The target is a LexA family protein from Bacillales, possibly a single domain of it.

Target sequence: MHLTMMQKAVLTYIERFQDKHGFAPTQREITSGINLKSASTVNSHLNNLEEKGFIKRKEFSPRALTILVRSDEADERTINVNT

Starting binder sequence: MEELLDLTEEERRRLRRELEEDPESFREFASFVLSTASSDDASGIDPDFRRDMIRMFLRYIAAIQQ

All structures and binding outcomes here are computed predictions, not measurements.

## Design 1

The starting binder is our first reference, the best design so far. The changes are glutamate 21 to histidine, serine 25 to asparagine and phenylalanine 32 to glycine. Glu21 has no stable contact, Ser25 grazes target Thr4, Met5 and Met6, and Phe32 rests against target Met6, Ile34 and Leu36.

Predicted binding is reduced. Asn25 reaches target Met6, but Gly32 loses all the ring's contacts and the binder shifts. Uncovering that hydrophobic patch is the likeliest cost.

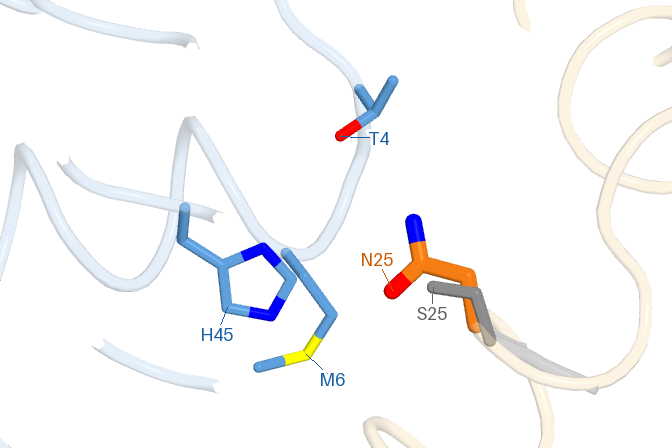
Serine 25 to asparagine near target Thr4, Met6 and His45, overlaid on the new pose, with the old side chain gray, the new orange and target residues blue. Throughout, dashed lines are the polar contacts of just the one model drawn; some don't hold up in repeat predictions, and the text doesn't count them.

## Design 2

Phenylalanine 26 changes to glutamine and aspartate 46 to alanine. Phe26 lies against target Met5, while Asp46, in a loop, skims target Arg16.

The pair is predicted to impair binding. Gln26 still meets Met5, but a polar amide probably suits methionine less well. Ala46 only brushes target Lys20, and losing a negative charge near basic residues may also matter.

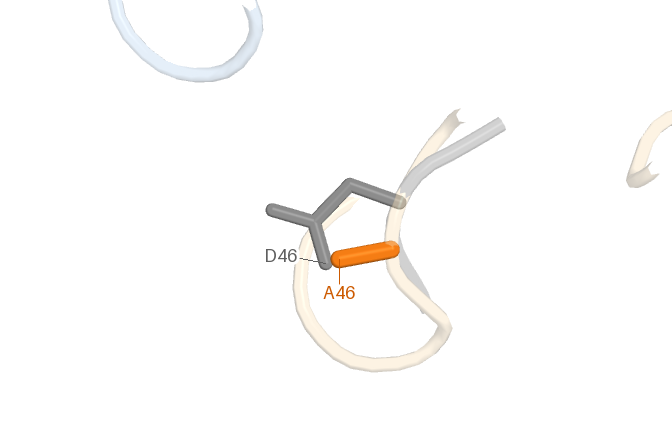
Aspartate 46 to alanine, overlaid on the new pose, with no target residue close enough to draw.

## Design 3

The changes are leucine 19 to valine, isoleucine 45 to valine and isoleucine 64 to leucine. Leu19 contacts target Met5, Ile45 grazes target Gly33, and Ile64 has no lasting contact.

Predicted binding is unchanged, and the reference stays. The contacts are also much the same, suggesting that these positions tolerate modest differences in aliphatic shape.

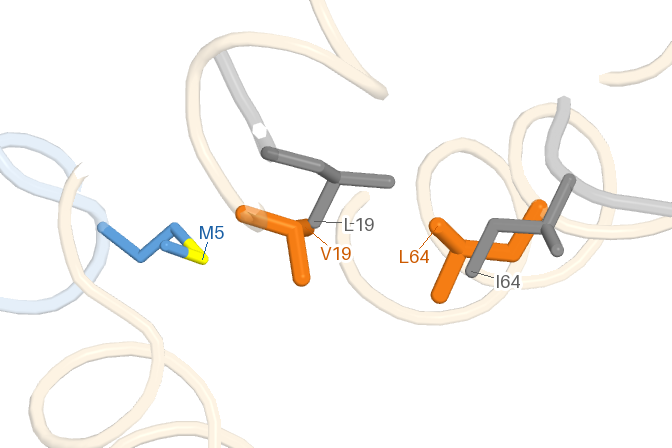
Leucine 19 to valine and isoleucine 64 to leucine, with target Met5.

## Design 4

This design changes phenylalanine 26 to methionine, phenylalanine 29 to isoleucine, isoleucine 45 to asparagine and phenylalanine 49 to methionine. Phe26 and Phe29 share target Met5, Phe29 also meets target Met6, and Ile45 skims target Gly33. Phe49 lies across target Ala9, Thr12, Tyr13 and Arg16.

The predicted loss is large. The binder cannot be placed reliably, so its new contacts are unknown. Removing three aromatic rings plausibly dismantles the hydrophobic face.

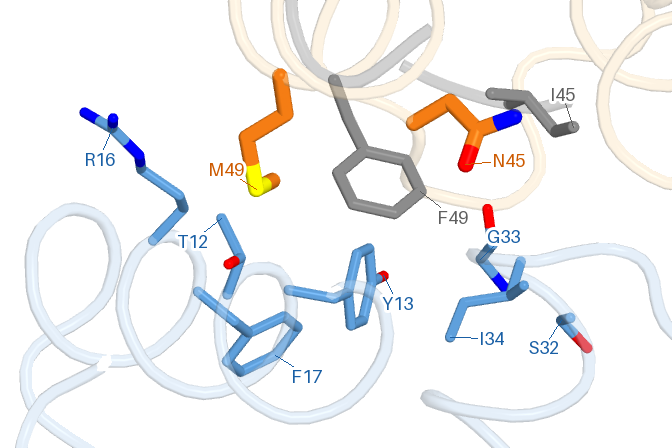
Phenylalanine 49 to methionine and isoleucine 45 to asparagine, with target Tyr13, Arg16 and Gly33.

## Design 5

Arginine 17 changes to glutamine, phenylalanine 29 to tyrosine and phenylalanine 49 to leucine. Arg17 has no regular target partner, Phe29 covers target Met5 and Met6, and Phe49 spans the target helix from Ala9 to Arg16.

Predicted binding is reduced, with no dependable pose. Leucine may cover the helix less fully, or the Tyr29 hydroxyl may fit poorly beside the methionines.

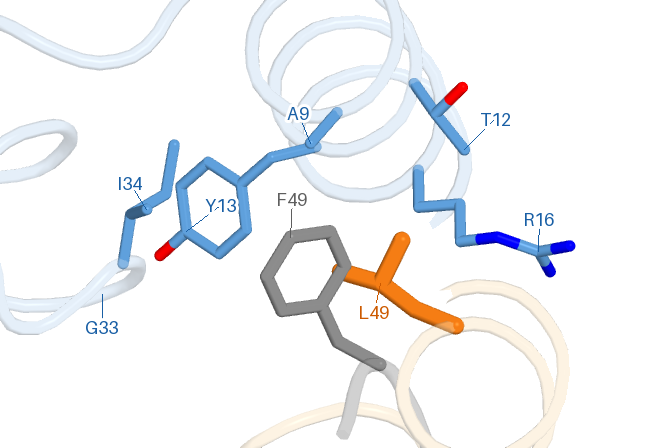
Phenylalanine 49 to leucine, with target Ala9, Thr12, Tyr13 and Arg16.

## Design 6

The changes are glutamate 18 to phenylalanine, isoleucine 45 to serine and phenylalanine 49 to tyrosine. Glu18 brushes target Met5, Ile45 brushes target Gly33, and Phe49 sits on the target helix around Thr12.

Predicted binding is about the same, so none is kept. Tyr49 hydrogen-bonds to the backbone of target Ala9, Phe18 settles against target Thr4 and Met5, and Ser45 loses contact. Gains and losses may offset each other.

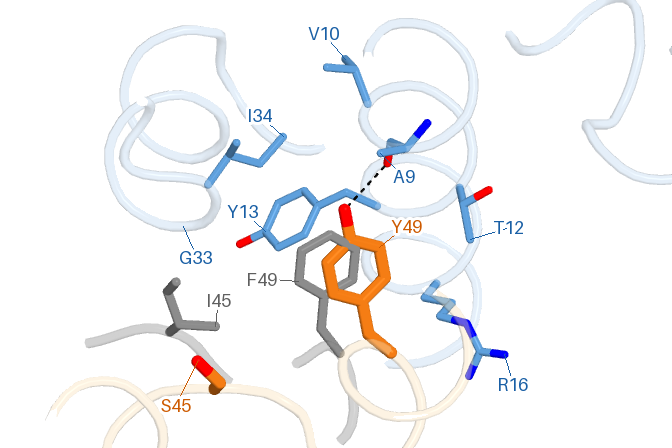
Phenylalanine 49 to tyrosine and isoleucine 45 to serine, with target Ala9, Tyr13 and Gly33.

## Design 7

Here arginine 17 changes to lysine, leucine 19 to phenylalanine, phenylalanine 26 to leucine and phenylalanine 49 to isoleucine. Arg17 has no stable contact, Leu19 and Phe26 meet target Met5, and Phe49 covers target Ala9, Thr12, Tyr13 and Arg16.

The result is a predicted loss, and the binder's placement is uncertain. Branched isoleucine may be a poor substitute for a flat ring, though the changes around Met5 could contribute.

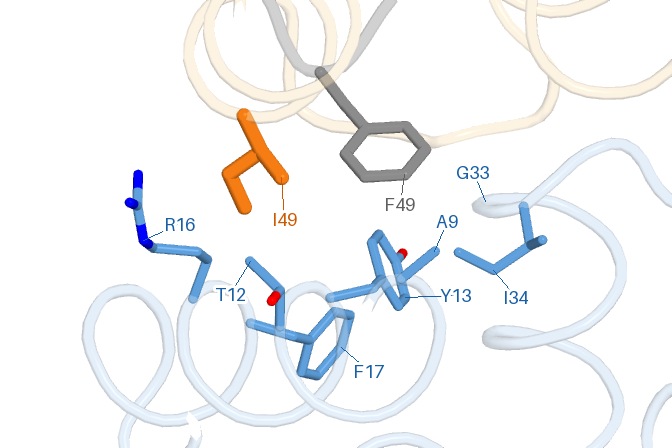
Phenylalanine 49 to isoleucine, with target Ala9, Thr12, Tyr13 and Arg16.

## Design 8

The changes are glutamate 28 to alanine, phenylalanine 49 to leucine, aspartate 52 to glutamate and tyrosine 60 to methionine. Glu28 touches target Met6 and hydrogen-bonds to target His45. Phe49 lies along the target helix, Asp52 forms a salt bridge with target Arg16, and Tyr60 contacts target Met5.

Predicted binding is greatly reduced, and no trustworthy pose emerges. Disturbing polar and hydrophobic anchors together probably leaves too little to orient the binder.

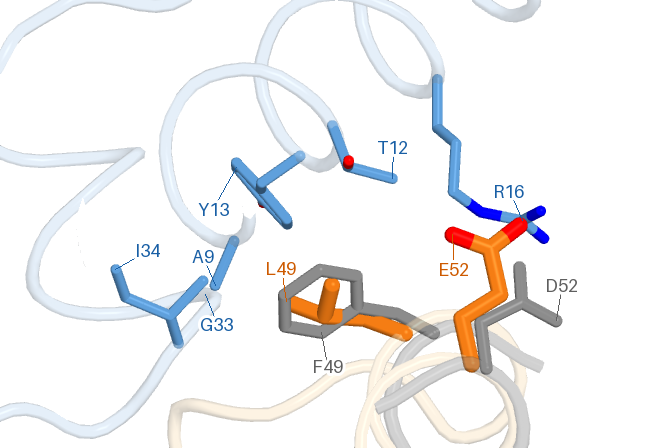
Phenylalanine 49 to leucine and aspartate 52 to glutamate, laid onto the reference pose, with target Thr12, Tyr13 and Arg16.

## Design 9

Glutamate 2 changes to alanine, leucine 19 to valine and phenylalanine 49 to tyrosine. Glu2 has no lasting contact, Leu19 meets target Met5, and Phe49 rests on target Ala9, Thr12, Tyr13 and Arg16.

Predicted binding is improved, and this design becomes the reference. Tyr49 keeps most of the ring's packing and hydrogen-bonds to the Ala9 backbone, Val19 only grazes Met5, and Ala2 stays clear. The hydrogen bond is a plausible contributor, but it also appears in design 6 without a net gain, so the accompanying changes seem to matter.

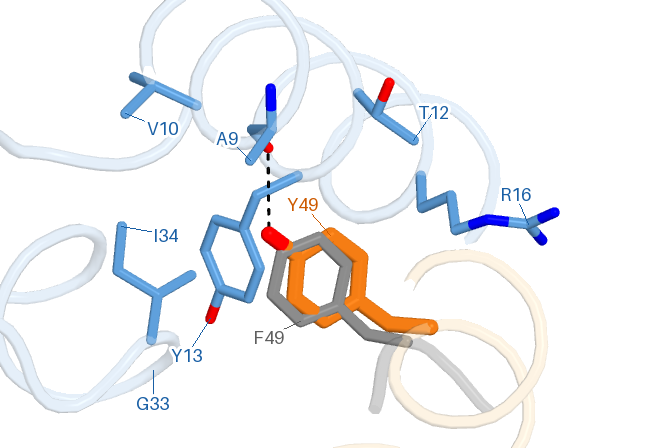
Phenylalanine 49 to tyrosine, with target Ala9, Thr12, Tyr13 and Arg16.

## Design 10

In the binder's second helix, threonine 36 changes to asparagine and alanine 37 to isoleucine. Neither old residue touches the target consistently.

The pair brings a predicted gain and is carried forward. Asn36 nestles against target Asn35, forming hydrogen bonds that involve both backbones, while Ile37 brushes target Ile34. An amide can both donate and accept hydrogen bonds, which probably suits this target loop.

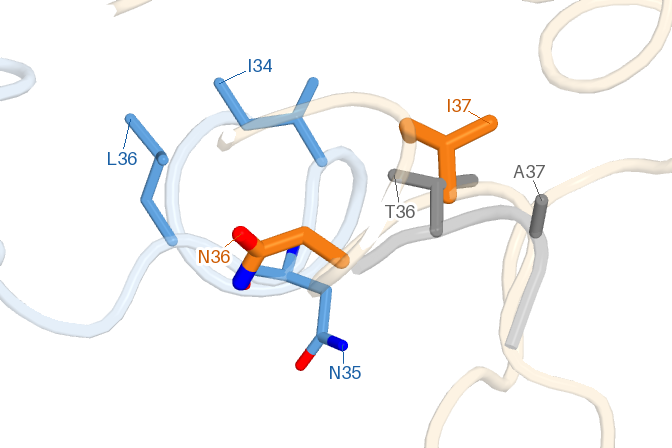
Threonine 36 to asparagine and alanine 37 to isoleucine, overlaid on the new pose, with target Ile34, Asn35 and Leu36.

## Design 11

The changes are threonine 8 to serine, serine 38 to isoleucine, serine 39 to glycine and isoleucine 45 to valine. Only Ile45 has steady contacts, now with target Ile34 and Asn35.

Together they are predicted to improve binding, giving a new reference. Val45 just skims target Gly33 and Asn35, and the other three remain out of contact, but the backbone of binder Asp41 gains a hydrogen bond to Asn35. The benefit may be indirect, perhaps with flexible Gly39 letting the binder's loop settle.

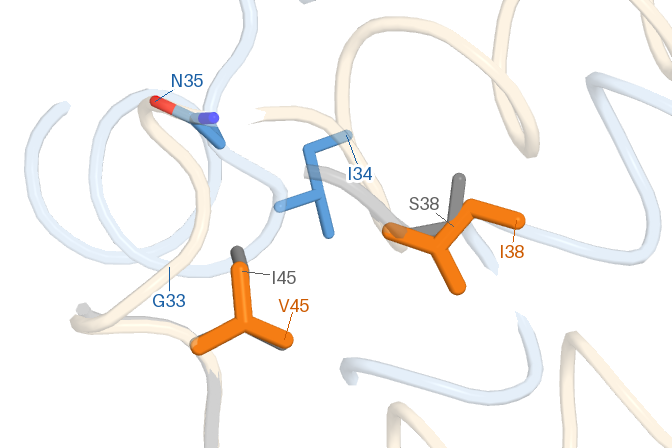
Isoleucine 45 to valine and serine 38 to isoleucine, with target Gly33, Ile34 and Asn35.

## Design 12

This design changes aspartate 22 to threonine, tyrosine 49 to methionine, aspartate 52 to glutamate and tyrosine 60 to phenylalanine. Asp22 grazes target Thr4, Tyr49 hydrogen-bonds to target Ala9, and Asp52 pairs with target Arg16. Tyr60 contacts target Met5 and now hydrogen-bonds to target Lys8.

Predicted binding falls sharply. The binder shifts, and both hydrogen bonds and the salt bridge disappear, although Met49 and Phe60 retain some packing. Glu52 keeps the charge without the pairing, suggesting that side-chain length may matter too.

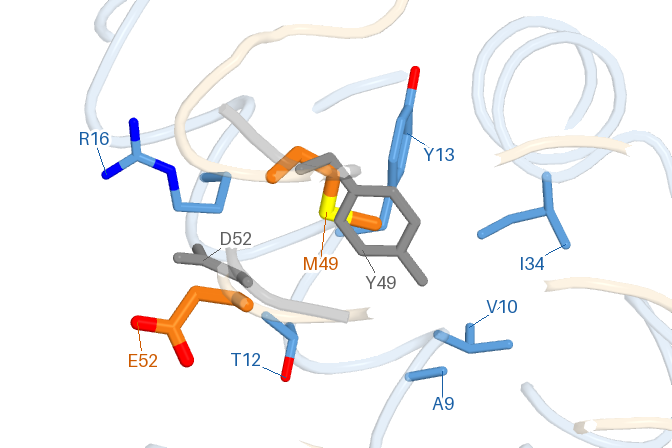
Tyrosine 49 to methionine and aspartate 52 to glutamate, with target Ala9, Tyr13 and Arg16.

## Design 13

Arginine 14 changes to glutamine, phenylalanine 32 to threonine and tyrosine 49 to leucine. Arg14 forms a salt bridge with target Glu76, Phe32 covers target Met6, Ile34 and Leu36, and Tyr49 engages target Ala9, Thr12, Tyr13 and Ile34.

A large predicted loss follows. The salt bridge goes, Thr32 keeps only Ile34, and Leu49 keeps only Tyr13. The binder moves, and its Asn36 releases target Asn35. The smaller side chains probably cannot fill the space of the two rings.

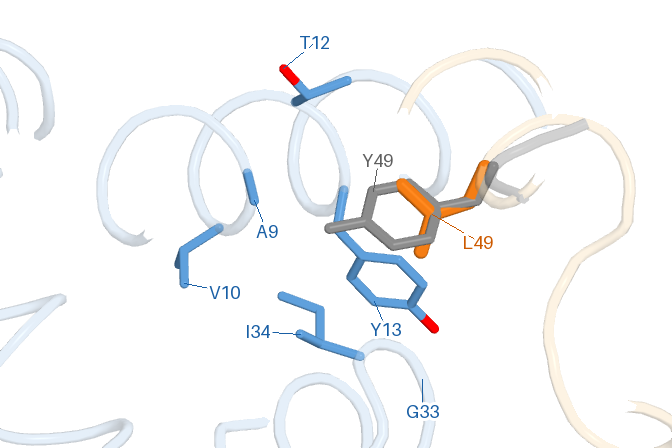
Tyrosine 49 to leucine, with target Ala9, Thr12, Tyr13 and Ile34.

## Design 14

The changes are aspartate 6 to arginine, tyrosine 49 to phenylalanine, methionine 56 to arginine and tyrosine 60 to alanine. Binder Asp6 has no stable contact, Tyr49 hydrogen-bonds to target Ala9, and Met56 and Tyr60 both engage target Met5 and Lys8.

Predicted binding is reduced. In a shifted pose, Phe49 still packs but lacks the hydrogen bond, Arg56 turns to hydrogen-bond with target Thr12, and Ala60 hardly reaches Met5. Thinner cover over Met5 and Lys8 may matter as much as the missing hydroxyl at 49.

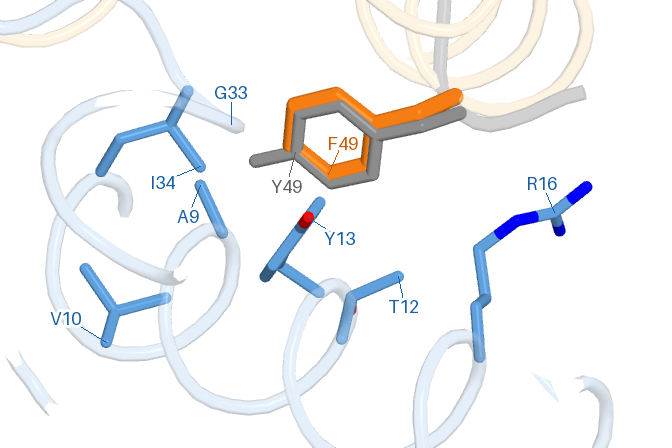
Tyrosine 49 to phenylalanine, with target Ala9, Thr12, Tyr13 and Arg16.

## Design 15

Here glutamate 11 changes to alanine, aspartate 41 to serine, methionine 56 to phenylalanine and arginine 59 to isoleucine. Glu11 skims target Glu76 to Thr78, the Asp41 backbone hydrogen-bonds to target Asn35, Met56 lies against target Met5 and Lys8, and Arg59 has no regular partner.

These changes are predicted to impair binding. Ser41 adds a hydrogen bond to Asn35, but Phe56 merely grazes target Thr12, and binder Phe29 leaves target Ala9. The lost packing may outweigh the new bond.

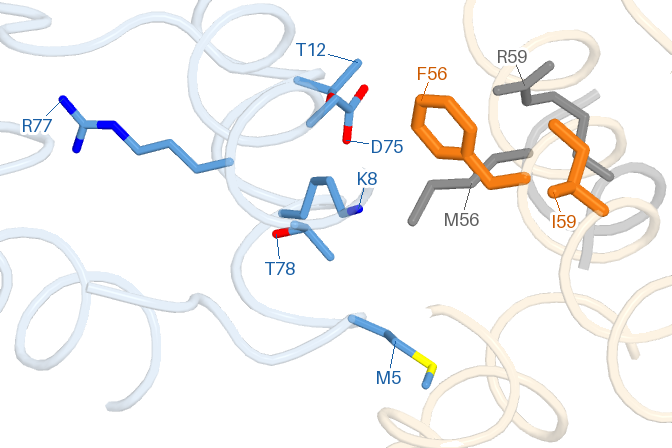
Methionine 56 to phenylalanine and arginine 59 to isoleucine, with target Met5, Lys8 and Thr12.

## Design 16

The changes are phenylalanine 26 to tyrosine, phenylalanine 32 to lysine, alanine 42 to glycine and arginine 55 to methionine. Phe26 meets target Met5, and Phe32 covers target Met6, Ile34 and Leu36. Ala42 brushes target Asn35, and Arg55 brushes target Ile79 and Asn80.

Predicted binding is strongly reduced. Tyr26 holds on to Met5, but Lys32 loses Ile34, the pose shifts, and binder Asn36 parts from Asn35. A charge on this hydrophobic patch is probably unfavorable, consistent with the predicted losses in designs carrying glycine or threonine here.

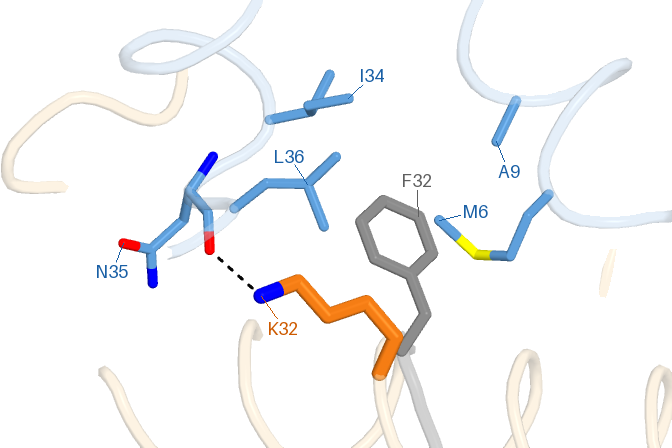
Phenylalanine 32 to lysine, with target Met6, Ile34, Asn35 and Leu36.

## Design 17

Valine 19 changes to leucine and methionine 56 to phenylalanine. Val19 lightly touches target Met5, while Met56 rests on target Met5 and Lys8.

The outcome is a predicted loss. Leu19 regains packing against Met5, but Phe56 keeps only Lys8, and binder Glu18 loses its salt bridge to that lysine. Together with design 15, this suggests that a rigid ring fits position 56 less well than flexible methionine.

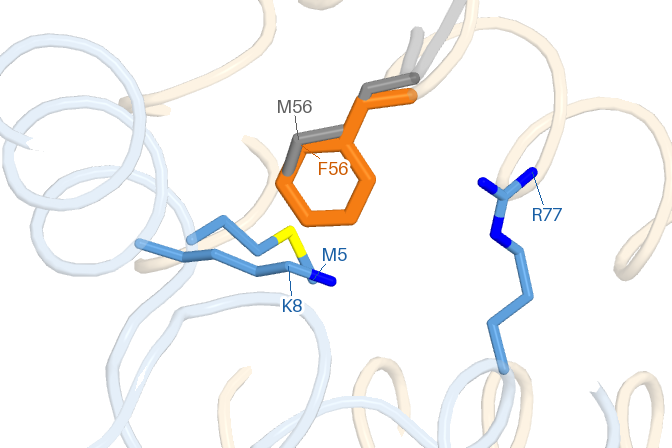
Methionine 56 to phenylalanine, with target Met5, Lys8 and Arg77.

## Design 18

This design changes valine 19 to isoleucine, glutamate 28 to aspartate, alanine 42 to asparagine and aspartate 52 to asparagine. Val19 grazes target Met5, Glu28 lies against target Met6, Ala42 skims target Asn35, and Asp52 pairs with target Arg16.

Predicted binding is reduced. Neutral Asn52 cannot form the salt bridge, shorter Asp28 scarcely reaches Met6, and binder Asp41 loses its hydrogen bond to Asn35. Any of these could contribute.

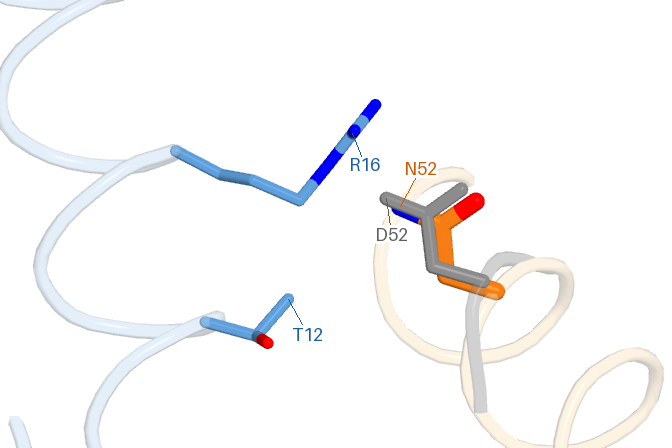
Aspartate 52 to asparagine, with target Thr12 and Arg16.

## What the predictions favor

The best design overall is design 11, which accumulates the changes of designs 9, 10 and 11. Its predicted binding is greatly improved over the start, and its interface is modelled with confidence.

Final sequence: MAELLDLSEEERRRLRREVEEDPESFREFASFVLSNIIGDDASGVDPDYRRDMIRMFLRYIAAIQQ

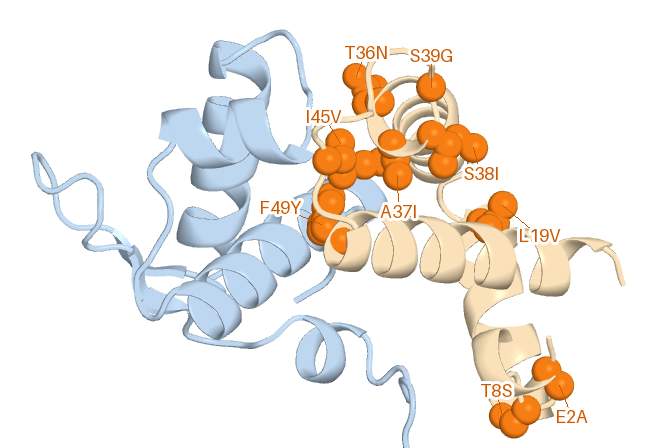
The final complex, with the target pale blue, the binder pale orange and side chains that differ from the start as orange spheres.

Because changes always come in groups, preferences at single positions are inferences. The predictions favor an aromatic core: binder Phe32 on target Met6, Ile34 and Leu36, and binder Phe26, Phe29 and Tyr60 around target Met5, with flexible Met56 beside them. At binder position 49 they favor a ring against target Thr12 and Tyr13, perhaps best a tyrosine, which also hydrogen-bonds to the target's Ala9 backbone.

Around that core they favor complementary polar groups. Binder Arg14, Glu18, Asp46 and Asp52 pair with target Glu76, Lys8, Lys20 and Arg16, respectively, while binder Asn36 and the Asp41 backbone hydrogen-bond to target Asn35.

They disfavor small or charged residues at binder position 32, non-aromatic residues at 49, phenylalanine at 56, and replacements at 52 that give up the salt bridge.